# Fitting a minibinder to an acetyltransferase

The binder in this post covers a patch of helices, loops and a little strand, where charged side chains lie among a few nonpolar ones. That surface belongs to an acetyltransferase from the group that includes N-acetylases of ribosomal proteins.

Target sequence: MQSIEIKAPLTLTTERLRLRQFTEADLPDYAKMLADDEVMRYMANGQGYDLDAAWKSLALMLGHWRLRGYGLWALEEIESGRLLGRAGLYYPQGWPGMEIGWLLRRASWGQGYAYEAAQAIREVAYSHVGASSLVSLIHPMNARSRRVAEKLGGKACKKLEIQQKQVLLYSIPRS

The minibinder has 79 residues and meets the target with two helices.

Starting sequence: SKEELKKILEKQLKALKKEINKLMDAIDEETEKYLEAKKSGASEKKIAKIKANEEDLYKELYAVQREYNEVKKEYKKLN

Predicted complex (target, then binder):
Amino acid sequence: MQSIEIKAPLTLTTERLRLRQFTEADLPDYAKMLADDEVMRYMANGQGYDLDAAWKSLALMLGHWRLRGYGLWALEEIESGRLLGRAGLYYPQGWPGMEIGWLLRRASWGQGYAYEAAQAIREVAYSHVGASSLVSLIHPMNARSRRVAEKLGGKACKKLEIQQKQVLLYSIPRS
Amino acid sequence: SKEELKKILEKQLKALKKEINKLMDAIDEETEKYLEAKKSGASEKKIAKIKANEEDLYKELYAVQREYNEVKKEYKKLN
């Protein structure tokens, strides 16, 4: 990349999480997460990824950082060093707005990690990146993600179709 | 004493966390078997067995996580 304006911190720390940049060394663990049909149920075609698709997903996340100066972080548990998932800011060409999103390995569900990460990321979006608004795009049946958005004070504003799927657009307020 | 109870709970939390990490490693191993089975074109019966083993490990993990959360809640009351 000849020039890039970094807009968000490359690393963040919360009580239990280190939000850091993905590297290719993460691919084995990242691929295992994306292979889980339950994790991917409300993503794209609703099925787990093979290694090729996981690699492309990793490359896309890194490319987003290069193009936008912000993106998705790897969620690492500080105590164990284990990759728990990803979370961050996502605004590719054609998106309805800057999205905050999260995806956790199934073994890490129900422990408050998504909400913990999302609180820190929301602060980055509004205070570092300068977002005027922040949204989450959530499948109506994805109760876990809807609860995280609601805990952030989010409200479902409308339904829309994106990539041939109906989603709820949540408006995520500043903290 | 409160100090003795805190040390007991800390020891319990460490033991439960170690068990959680062991179960997560076992789940990762089963997921790796699943990926290899899919790539090699294994039978649906073999794939279903791997998924059943994985689901059993998740059940164990969730039980240990529930215990961890209860002990942590008790520990927080002392701090």

Every structure and binding change here is a computational prediction, not an experimental observation. Each step makes substitutions in the best design so far, called the incumbent.

## Step 1: D28L, L35F, E55I, L61I

Binder Asp28 forms salt bridges with target Arg82 and Arg105, as Glu55 does with target Arg106. Leu35 and Leu61 rest against target Ala35 and Ala107, respectively.

This variant's predicted affinity is far lower than the incumbent's, and it has no reliable placement. Losing the salt bridges is a plausible cause, though no substitution is isolated.

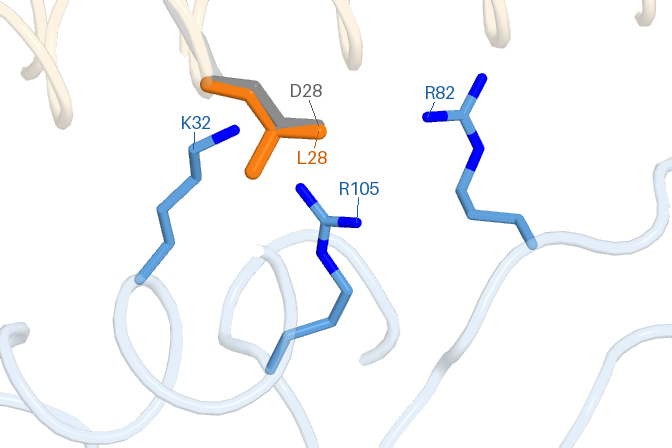
D28L laid onto the earlier pose near target Lys32, Arg82 and Arg105, with the old side chain gray, the new one orange and target residues blue. Each close-up shows one of several predicted models, with close polar atoms joined by dashes; only those that persist from model to model count as bonds in the text.

## Step 2: K17H, M24W, E36A, E54K

Binder Lys17 pairs with target Glu77, and Met24 lies against target Arg82 and Ala107. Neither replaced glutamate makes lasting contact.

According to the prediction, these substitutions make the binder far worse at holding the target. Its position becomes uncertain, perhaps because tryptophan is too bulky.

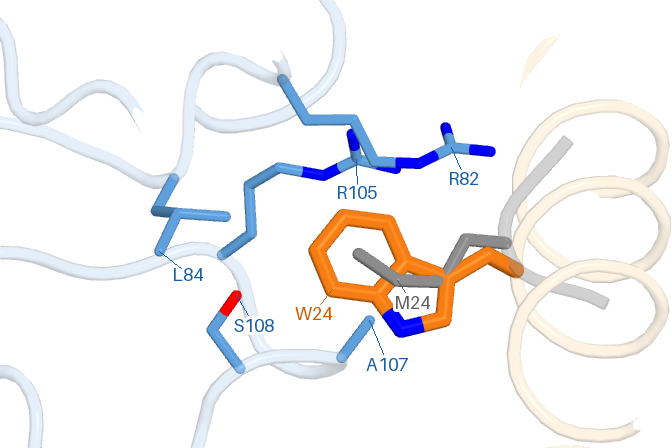
M24W with target Arg82, Leu84, Arg105 and Ala107.

## Step 3: N21H

Binder Asn21 hydrogen-bonds with target Arg82, partly through the backbone.

I'd call N21H neutral for predicted binding, so the incumbent stays. Histidine keeps the backbone bond and trades the other for one to target Glu77, apparently an even exchange.

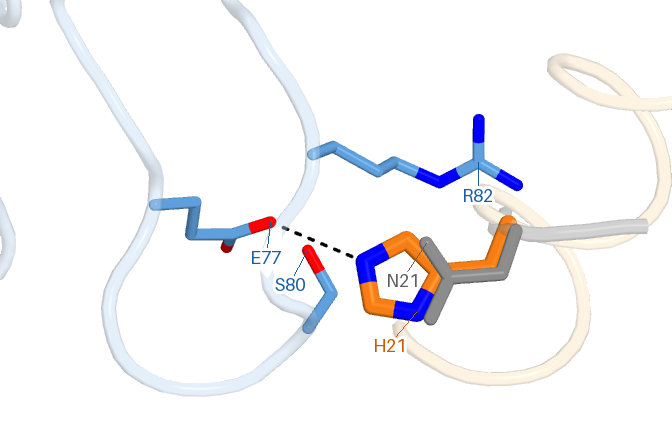
N21H with target Glu77, Ser80 and Arg82.

## Step 4: K17I, D28L, E55D, Q65K

Binder Lys17, Asp28 and Glu55 all form salt bridges, while Gln65 hydrogen-bonds to the backbone of target Ala107.

Computed affinity falls far below the incumbent's, and no dependable complex emerges. D28L again removes a partner for the target's arginines, making it a suspect, though unproven.

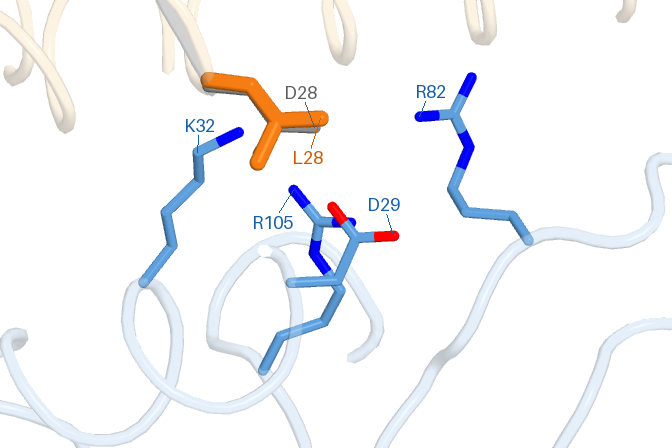
D28L laid onto the earlier pose, with target Asp29, Lys32, Arg82 and Arg105.

## Step 5: K17S, D28Q, Y62M, N69L

Binder Lys17 and Asp28 supply charge pairs, whereas Tyr62 and Asn69 only graze target Arg106 and Gln111, respectively.

The model expects a much weaker hold. The binder docks differently, with Met62 against target Thr11 and Thr13, and Leu69 against target Ile6, Lys7 and Pro9. Trading charged anchors for new greasy surface may encourage the move.

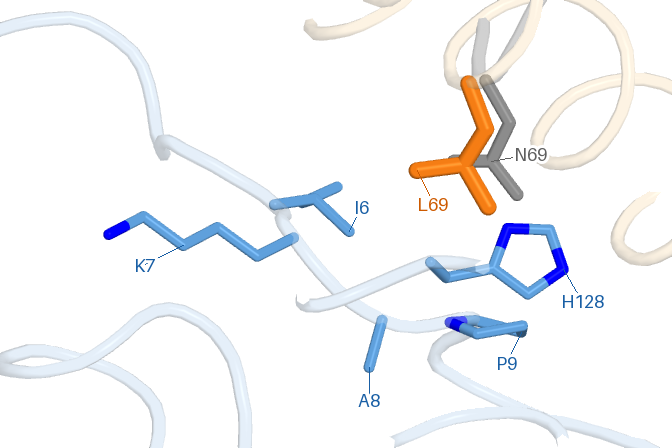
N69L near target Ile6, Lys7 and Pro9, with the old binder laid onto the new pose.

## Step 6: D25R

Binder Asp25 forms a salt bridge with target Arg82.

I'd call D25R a loser for predicted binding. The new arginine finds no steady partner, and binder Asn21 also loses a hydrogen bond to Arg82. A positive charge probably sits poorly beside that target arginine.

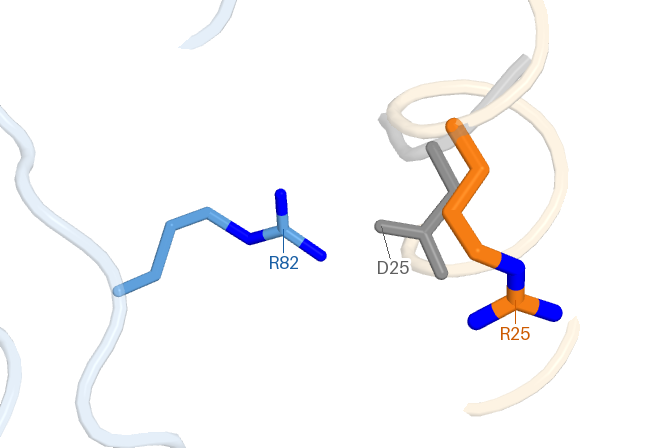
D25R with target Arg82.

## Step 7: K17V

Binder Lys17 pairs with target Glu77 and leans against Glu79.

Variant K17V has lower predicted affinity than the incumbent. Valine holds neither glutamate, presumably because its side chain is short and cannot hydrogen-bond.

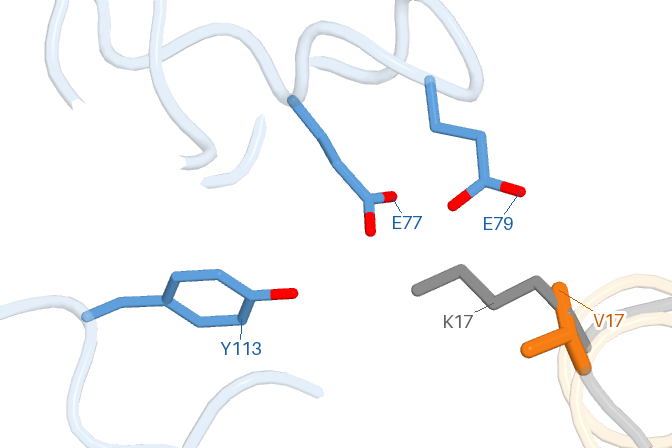
K17V with target Glu77, Glu79 and Tyr113.

## Step 8: E32D

Binder Glu32 touches the target's Lys32 without forming a salt bridge.

According to the prediction, E32D improves the binder's hold, and it becomes the incumbent. Aspartate makes that salt bridge, although binder Leu35 eases away from target Ala35. Being one carbon shorter may place the same charge more favorably.

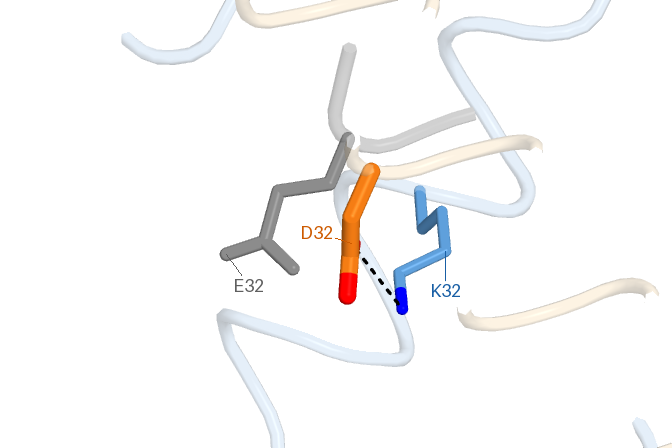
E32D with target Lys32.

## Step 9: E55F

Binder Glu55 pairs with target Arg106.

I'd call E55F a heavy loser for modelled binding. The binder can no longer be placed with confidence. Since this substitution comes alone, it suggests that the salt bridge is an anchor that an aromatic ring cannot replace.

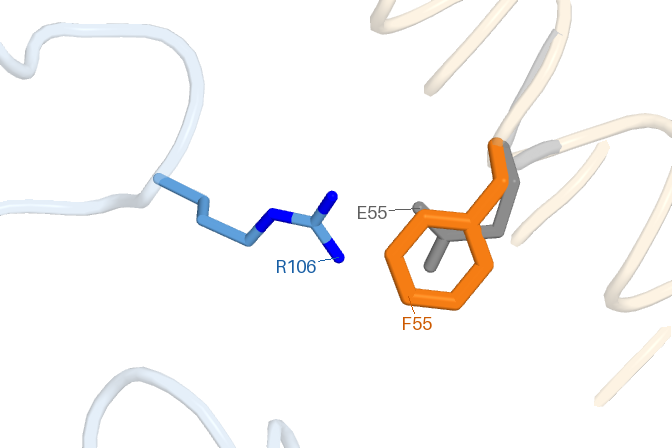
E55F laid onto the earlier pose beside target Arg106.

## Step 10: L61R

Binder Leu61 sits against target Ala107.

Predicted affinity is far lower with L61R. Arginine hydrogen-bonds to the backbone of target Ala107 and Trp109 and reaches Gln111, but the binder shifts and its Gln65 loses the bond to Ala107. The new contacts seem to cost more in overall fit than they return.

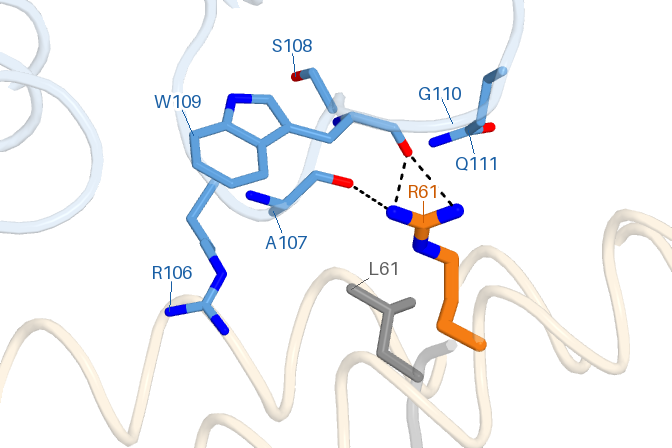
L61R with target residues Arg106 through Gln111.

## Step 11: E55W, Y58L, Q65S, K72E

Binder Glu55 and Tyr58 engage target Arg106, with Tyr58 also covering Ala107. Binder Gln65 meets target Ala107 and Gln111, while Lys72 skims target Glu15 and Arg16.

The prediction gives this variant a far poorer grip. Trp55 and Ser65 hardly reach the target, Leu58 moves to target Trp109, and Glu72 faces a like charge in target Glu15. Given step 9, the missing salt bridge probably contributes.

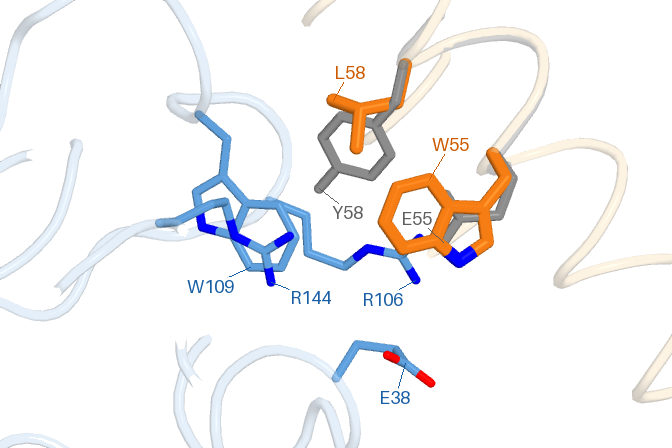
Y58L and E55W near target Glu38, Arg106 and Trp109, with the old binder laid onto the new pose.

## Step 12: K17R, M24D, L35D, L61E

Binder Lys17 pairs with target Glu77. Met24 and Leu61 contact target Arg82 and Ala107, respectively, and Leu35 makes only glancing contact.

I'd call this set a big loser for computed binding. There is no trustworthy structure to explain it, but burying acids where nonpolar side chains sat may be costly.

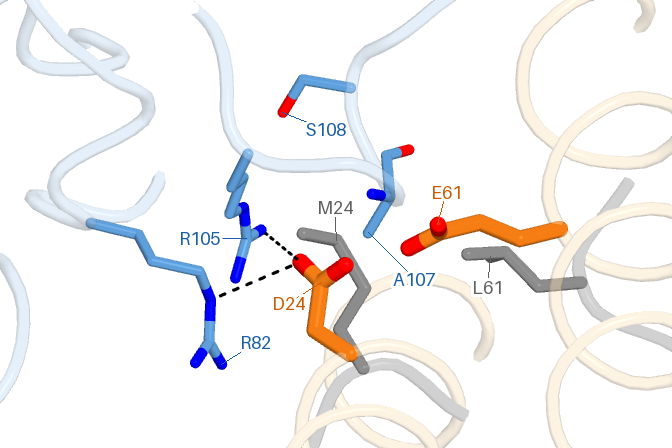
M24D and L61E with target Arg82, Arg105 and Ala107.

## Step 13: M24F, E36A, L61I, Y62E

Binder Met24 touches target Arg82, Leu61 touches target Ala107, and Tyr62 now hydrogen-bonds to target Arg106. Binder Glu36 has no steady partner.

Predicted affinity is higher, and all four substitutions carry forward. Phe24 spreads across target Arg82, Leu84, Arg105 and Ala107, while the other new residues make little or no contact. Binder Tyr58 also gains a hydrogen bond to target Asp36. The ring's broad packing may help, but its share is not isolated.

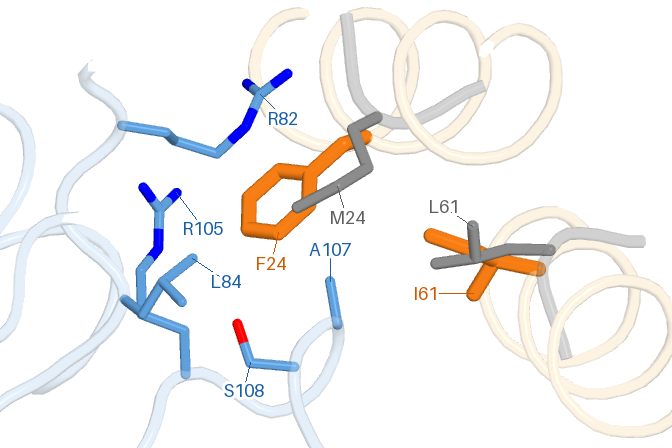
M24F and L61I with target Arg82, Leu84, Arg105 and Ala107.

## Step 14: F24Y, T31I, Y58W, Q65M

Binder Phe24 covers the patch just described, and Thr31 touches target Lys32. Tyr58 and Gln65 hydrogen-bond to target Asp36 and Ala107, respectively.

According to the prediction, the binder holds far less well, with no settled position. Larger rings may crowd the interface, and methionine lacks glutamine's hydrogen-bond donor, but the cause remains unresolved.

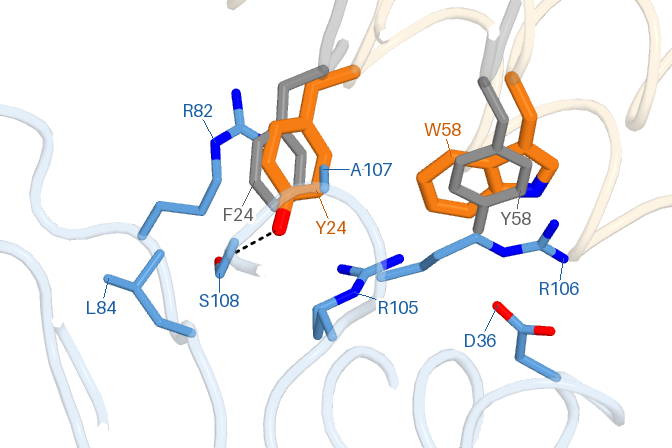
F24Y and Y58W with target Asp36, Arg82, Leu84 and Arg105 through Ser108.

## Step 15: F24M, D32E, A36E, I61L

These substitutions restore starting residues. Binder Phe24 packs broadly, Asp32 pairs with target Lys32, Ile61 brushes target Ala107, and Ala36 is unengaged.

I'd call the reversal a loser for predicted binding. Glu32 keeps the salt bridge this time and Leu61 meets target Ala107, but Met24 misses target Leu84. Binder Gln65 and Asn69 also lose contacts with target Gln111 and Gly110, so the cost may be spread out.

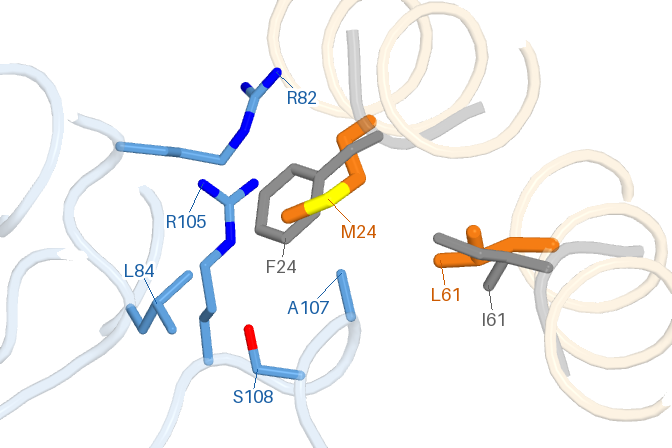
F24M and I61L with target Arg82, Leu84, Arg105 and Ala107.

## Step 16: N21H

In this incumbent, binder Asn21 only lightly touches target Glu77 and Arg82.

Variant N21H has similar predicted affinity and is not kept. Histidine makes a backbone hydrogen bond with target Arg82, seemingly too little to matter alone.

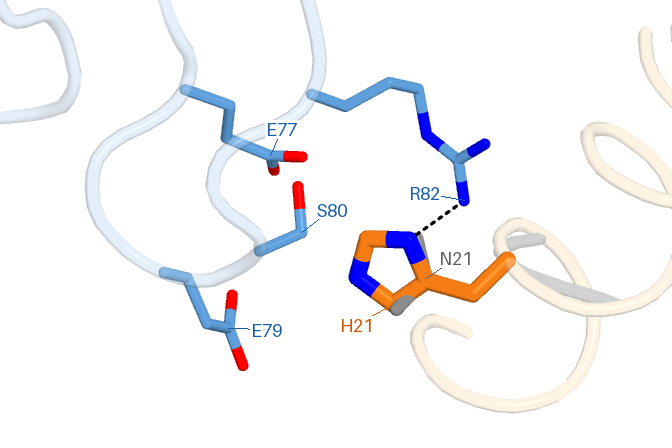
N21H with target Glu77, Glu79, Ser80 and Arg82.

## Step 17: K17Y, N21H, E62D, Q65K

Binder Lys17 contacts target Glu77, Glu79 and Tyr113, and Gln65 meets target Ala107 and Gln111. Binder Asn21 makes faint contact, and Glu62 makes none that lasts.

According to the prediction, this set strengthens the hold, making it the incumbent. Tyr17 and His21 both hydrogen-bond to target Glu77, and His21 also engages target Arg82. Lys65 keeps glutamine's contacts and adds the backbone of target Trp109, while Asp62 stays unengaged. Since N21H alone is neutral, the gain presumably needs at least one of its companions.

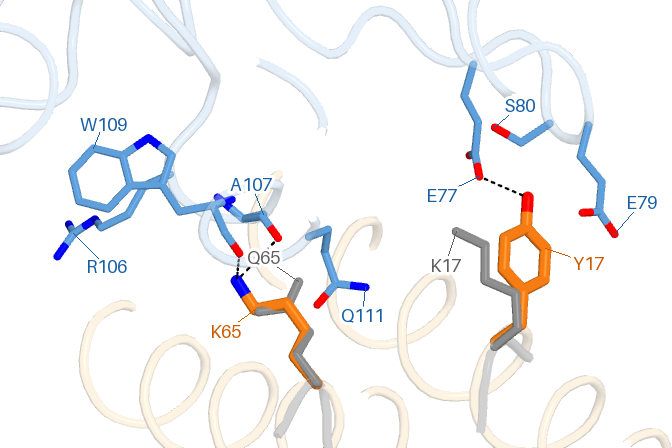
Q65K and K17Y with target Glu77, Glu79, Ala107, Trp109 and Gln111.

## What this target wants

The step 17 design is the best overall, with a confidently modelled interface and far better predicted binding than the start. It carries K17Y, N21H, M24F, E32D, E36A, L61I, Y62D and Q65K.

Final sequence: SKEELKKILEKQLKALYKEIHKLFDAIDEETDKYLAAKKSGASEKKIAKIKANEEDLYKEIDAVKREYNEVKKEYKKLN

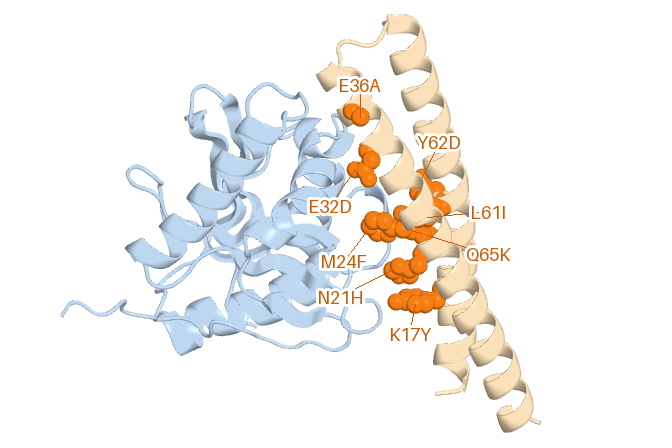
The final complex, with the target pale blue, the binder pale orange and side chains that differ from the start as orange spheres.

The predictions favor binder acids facing the target's basic residues: Asp25 for Arg82, Asp28 for Arg82 and Arg105, Asp32 for Lys32, and Glu55 for Arg106. Single substitutions support positions 25, 32 and 55, while the case for 28 rests on combinations.

Between these anchors, the favored design packs Phe24, Tyr58 and Ile61 around target Ala107. At the edges, it uses side chains that can reach and donate hydrogen bonds: Tyr17 and His21 toward target Glu77, and Lys65 toward the target backbone.

The predictions argue against reversing the charge at binder position 25, shortening 17 to valine, making 55 hydrophobic or putting arginine at 61. More tentatively, they disfavor acids at 24 and 61, and rings larger than phenylalanine at 24.